# Nanobody mutations against an antibiotic biosynthesis monooxygenase

The target is an antibiotic biosynthesis monooxygenase from Microbacteriaceae.

Target sequence: MPDSADPVTLIATFRAQQGQGSTVMSLISAYGEVVRAEPGNIFFDIYTDRDDSHAFVIIERYQNHDAFQQHLGGAAGAEFNSHLGPLIEGDGSELQFLRMAP

Starting nanobody, numbered sequentially along the chain: EVQLLESGGGLVQPGGSLRLSCAASGRISSTWAVAWFRQAPGKERELVSEIIGEDLIYYADSVKGRFTISRDNSKNTLYLQMNSLKPEDTAVYYCNARRILFGGYVEYWGQGTLVTVSS

All structures and effects on binding here are computed predictions, not measurements.

1. I100N, in CDR3, is expected to hurt. The isoleucine rests against a hydrophobic patch formed by target L72, L95 and F97. With asparagine the model finds no reliable binding position, plausibly because a polar amide suits that patch poorly.

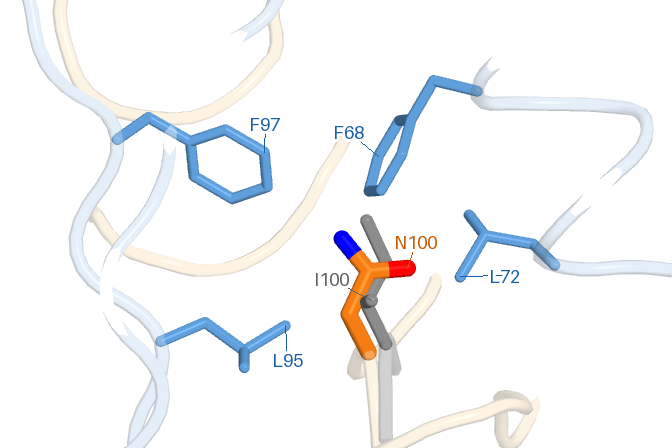
I100N beside target F68, L72, L95 and F97, with the old side chain gray, the new one orange and target residues blue. Each close-up shows one of several predicted models, with close polar atoms joined by dashes; the text goes by what most predictions agree on, which may be fewer bonds.

2. Y105K, also in CDR3, makes binding less likely, by the model. The tyrosine lies against L72 on a target helix, while the lysine variant cannot be placed with confidence. A flexible, charged chain probably covers leucine less well than a ring does.

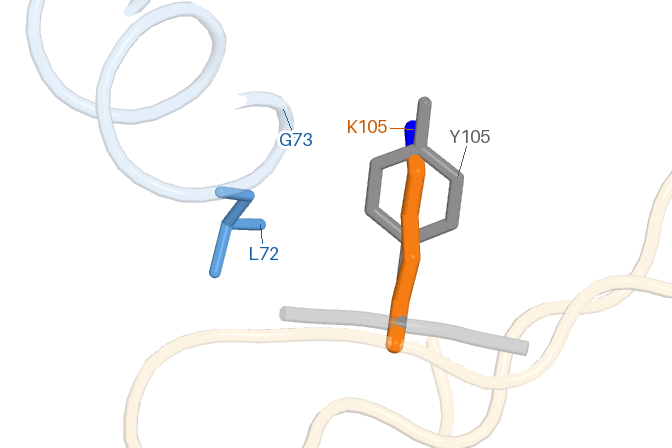
Y105K beside target L72 and G73.

3. The CDR2 pair I57F/Y58R is expected to hurt. I57 only grazes target P2, whereas Y58 sits against target S4 and H65. Losing the tyrosine may matter more, but the variant's placement is uncertain and neither mutation is isolated.

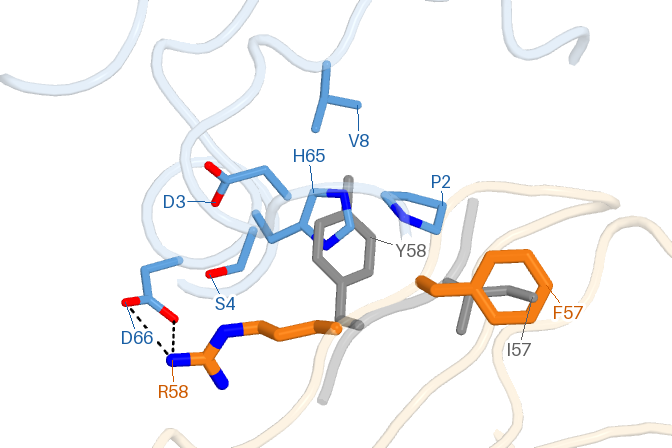
I57F/Y58R near target P2, D3, S4, V8, H65 and D66.

4. With L101G/G103L in CDR3, the model rates binding less likely. Both original residues only brush the target, around its L72 and N81, and the variant has no dependable pose. Crowding at 103 or a looser loop at 101 could be responsible.

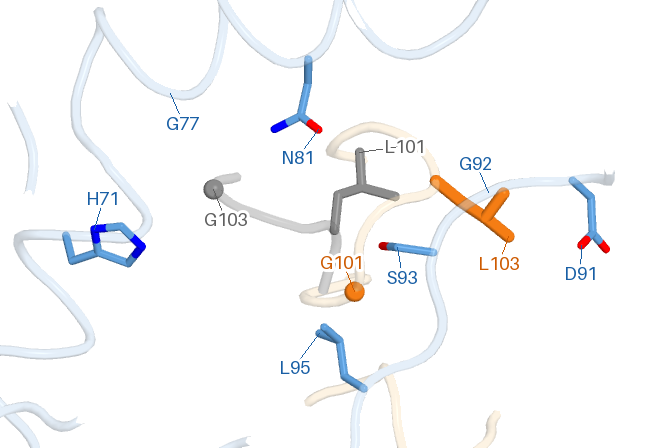
L101G/G103L laid onto the earlier design's pose, near target H71, G77, N81, S93 and L95.

5. T31N, in CDR1, is expected to help, and the variant replaces the starting design as the incumbent. Threonine scarcely reaches target L95 and F97. Asparagine hydrogen-bonds to the backbone of target S93 and L95 and lies against E94 and L95, so its longer amide side chain seems to suit this exposed backbone.

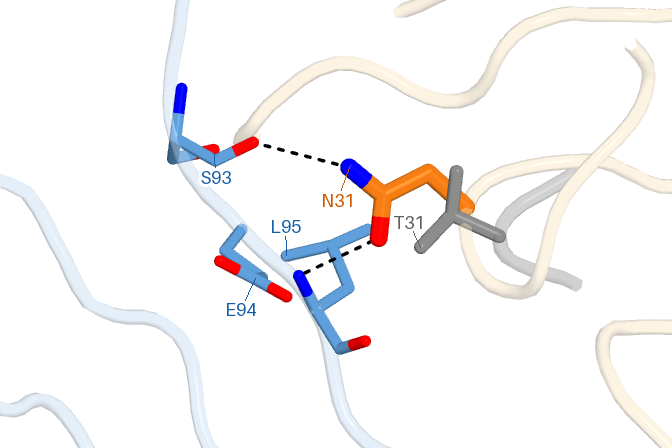
T31N beside target S93, E94 and L95.

6. L56A/Y58D leaves the design far less likely to bind, by the model. In the incumbent's CDR2, L56 meets target V8 and Y58 meets target S4 and H65. No convincing complex emerges with the smaller replacements, perhaps because both give up packing surface.

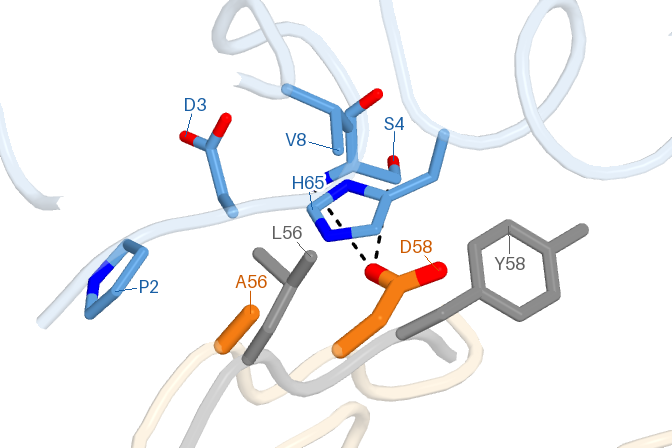
L56A/Y58D near target P2, D3, S4, V8 and H65.

7. G104S, in CDR3, is expected to make little difference, and the incumbent stays. Serine hydrogen-bonds to target N81, which glycine only skims, and binder F102 gains contact with target S93. Binder N31, however, loses its bonds to the target backbone and its contact with E94, which may cancel the gains.

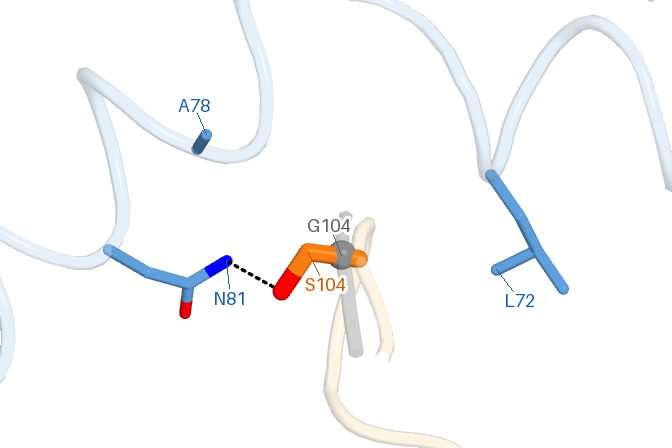
G104S beside target L72, A78 and N81.

8. N31L/E50T is expected to hurt badly. Leucine cannot reproduce N31's side-chain hydrogen bonds to the target backbone, and threonine is probably too short to reach target H65 and Q69, which E50 bonds to from CDR2. The model cannot settle on a pose, and either loss could contribute.

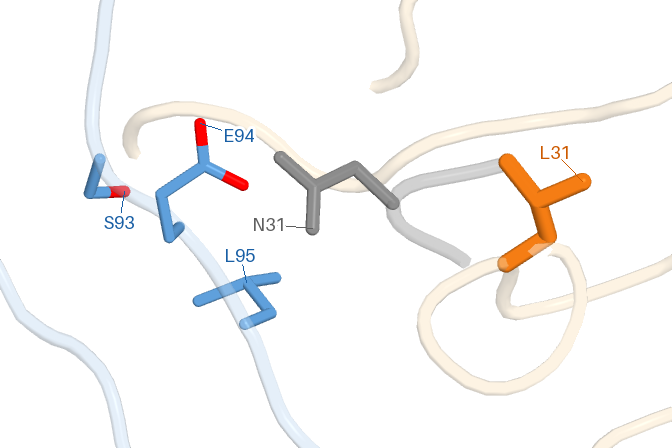
N31L beside target S93, E94 and L95.

9. L56M/I100L makes binding more likely, by the model, and both mutations join the incumbent. M56 keeps the contact with target V8 and also reaches target F97. L100 stays on target L95 and F97 but leaves L72, and binder N31 slips off target E94. The pair may fit better around F97, though neither mutation can be credited alone.

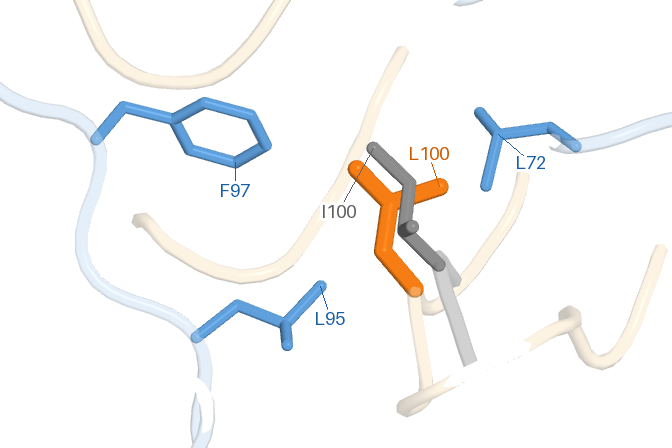
I100L beside target L72, L95 and F97.

10. R98S/G103S, in CDR3, leaves predicted binding about level and is not kept. S98 gives up arginine's hydrogen bond to target Q69. S103 makes fuller contact than glycine, nestling against target Y31, G77 and F80 and hydrogen-bonding to G77 and N81. Loss and gain may offset each other.

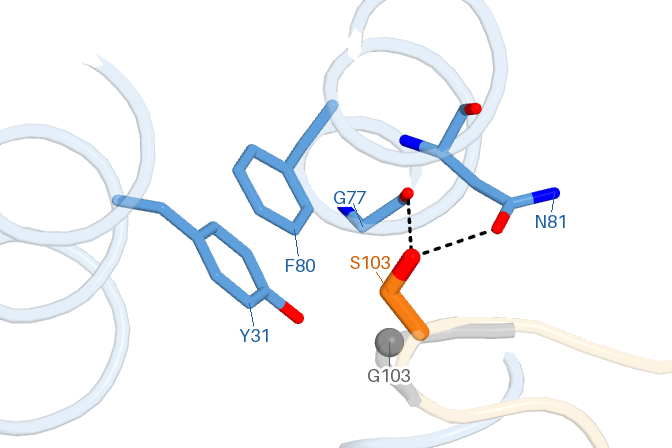
G103S beside target Y31, G77, F80 and N81.

11. F102I/G104S is expected to help greatly and gives the new incumbent. Residue 102 occupies a largely hydrophobic pocket lined by target A12, F14, F44 and F80. Isoleucine trades contacts with target I28, I58 and E60 for Y31 and S93, and its backbone hydrogen bond moves from S93 to N81. S104 touches only lightly, while binder G103's backbone gains a bond to target H71 and binder N31 regains target E94. Since G104S was neutral in step 7, a better pocket fit is the likelier cause, but F102I is not tested alone.

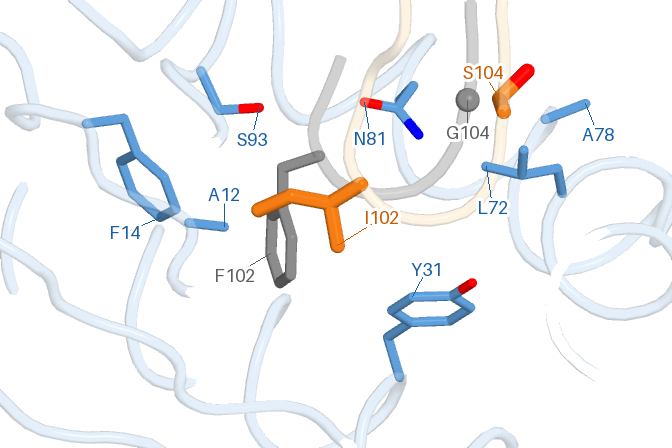
F102I/G104S among target A12, F14, Y31, L72, A78, N81 and S93.

12. By the model, S30G/Y58R is less likely to bind. S30, in CDR1, has little contact to lose. R58 keeps target H65, reaches Q69 and forms a salt bridge with D66, but abandons the tyrosine's contacts with target D3 and S4. Binder N31 also loses its hold on target S93 and E94. The new charge pair apparently does not repay these losses.

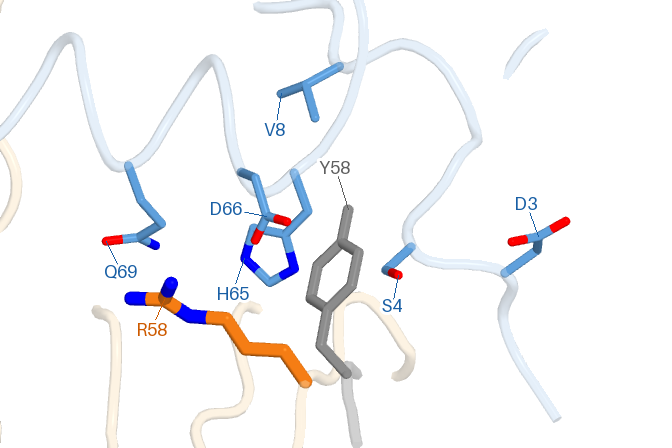
Y58R near target D3, S4, V8, H65, D66 and Q69.

13. Y58S/G103I is expected to hurt severely. It removes the ring that meets target D3, S4 and H65, and adds a branched side chain where the binder backbone bonds to target H71. The variant has no trustworthy placement, so lost packing and crowding remain conjectures.

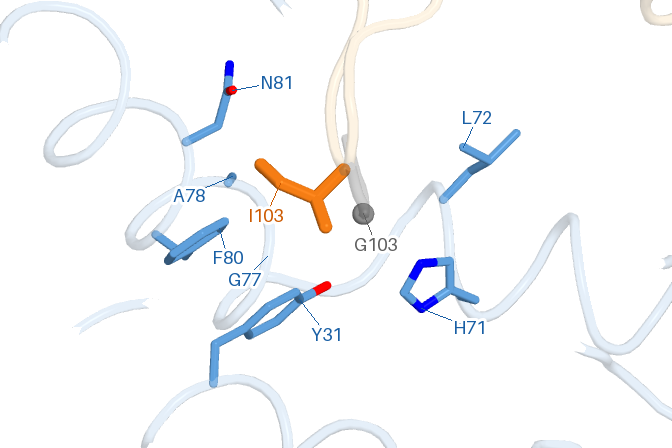
G103I among target Y31, H71, L72, G77, A78, F80 and N81.

14. L101F/I102Y makes binding far less likely, by the model. F101 only grazes target N81, where leucine sits snugly. Y102 stays in the pocket and hydrogen-bonds to target E60 and S93, but binder N31, R99 and G103 lose their bonds to target S93, D91 and H71, respectively. The larger rings may shift the loop at a cost that the new bonds cannot cover.

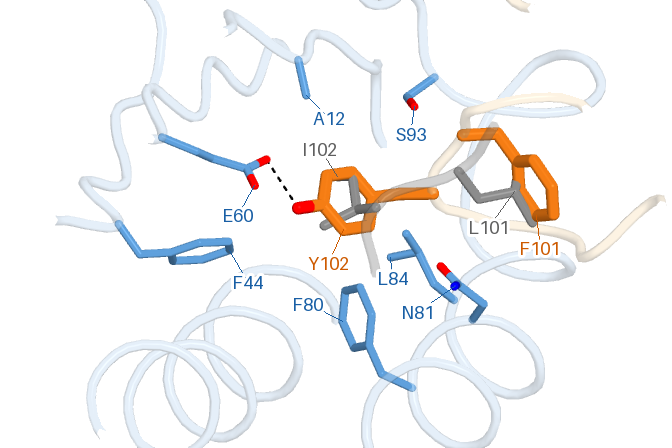
L101F/I102Y among target A12, F44, E60, F80, N81, L84 and S93.

15. N31Y/L100F is expected to hurt a great deal. The tyrosine lies against target L95 and Q96 without asparagine's bonds to the backbone. F100 spreads beyond target F97 to F68, L72 and L95, while binder G103 loses its bond to target H71. Broader packing seems a poor exchange for those hydrogen bonds.

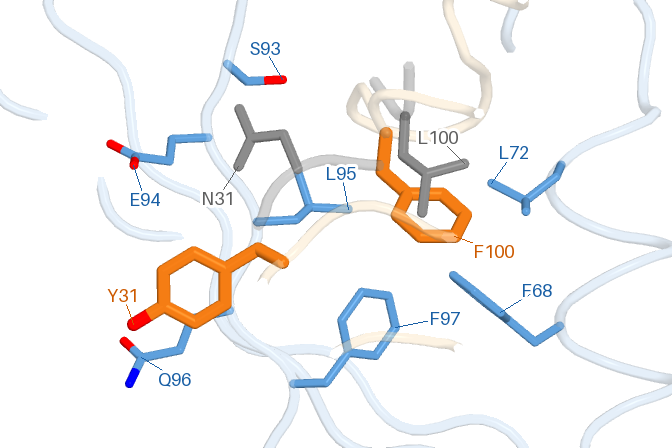
N31Y/L100F near target F68, L72, S93, E94, L95, Q96 and F97.

16. I102L is expected to change little, so the incumbent stands. Leucine keeps target A12, F44 and F80 and adds I58, but no longer packs against F14, Y31 or S93. Its backbone gains a bond to target S93, and binder S104 one to target N81, while binder N31 and G103 lose theirs to S93 and H71. The pocket appears to accept either aliphatic shape.

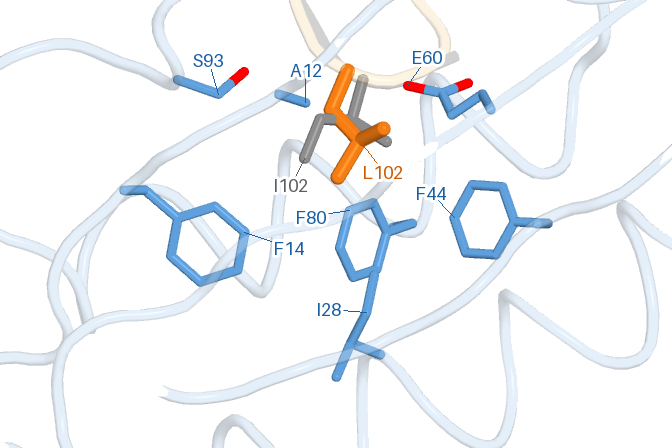
I102L among target A12, F14, I28, F44, E60, F80 and S93.

The best design comes from step 11 and carries T31N/L56M/I100L/F102I/G104S. By the model, it is far more likely to bind than the start, and its interface is confidently predicted.

Final sequence: EVQLLESGGGLVQPGGSLRLSCAASGRISSNWAVAWFRQAPGKERELVSEIIGEDMIYYADSVKGRFTISRDNSKNTLYLQMNSLKPEDTAVYYCNARRLLIGSYVEYWGQGTLVTVSS

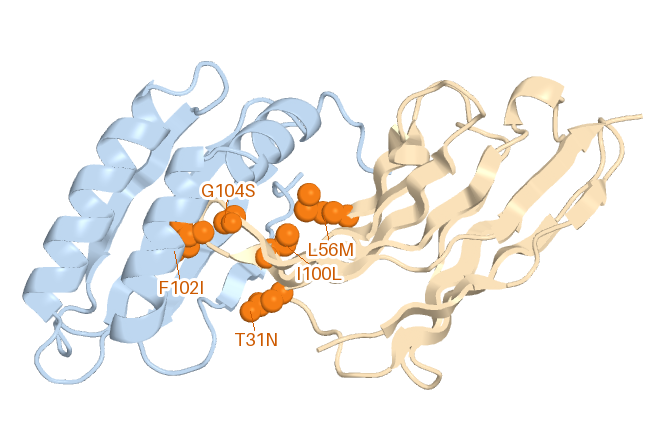
The whole final complex, with the target pale blue, the binder pale orange and side chains that differ from the start as orange spheres.

For this target, the predictions favor isoleucine or leucine at binder position 102, in the pocket of target A12, F44 and F80, and asparagine at 31 to bond with the backbone of target S93 and L95. They also favor hydrophobic cover, with binder I52, M56 and L100 around target F97 and binder Y105 on target L72. Binder Y58 lies against target D3, S4 and H65. Polar links complete the modelled interface: binder E50 and R98 to target Q69, binder D55 to target R99, and binder R99 to the backbone of target D91.

The predictions argue against asparagine at binder position 100 and lysine at 105. On the weaker evidence of paired mutations, they also discourage replacing Y58 or E50, putting large hydrophobic residues at 31 or 103, and adding rings across 100 to 102. An extra hydrogen bond or salt bridge is no assurance of better predicted binding when existing contacts are lost along with it.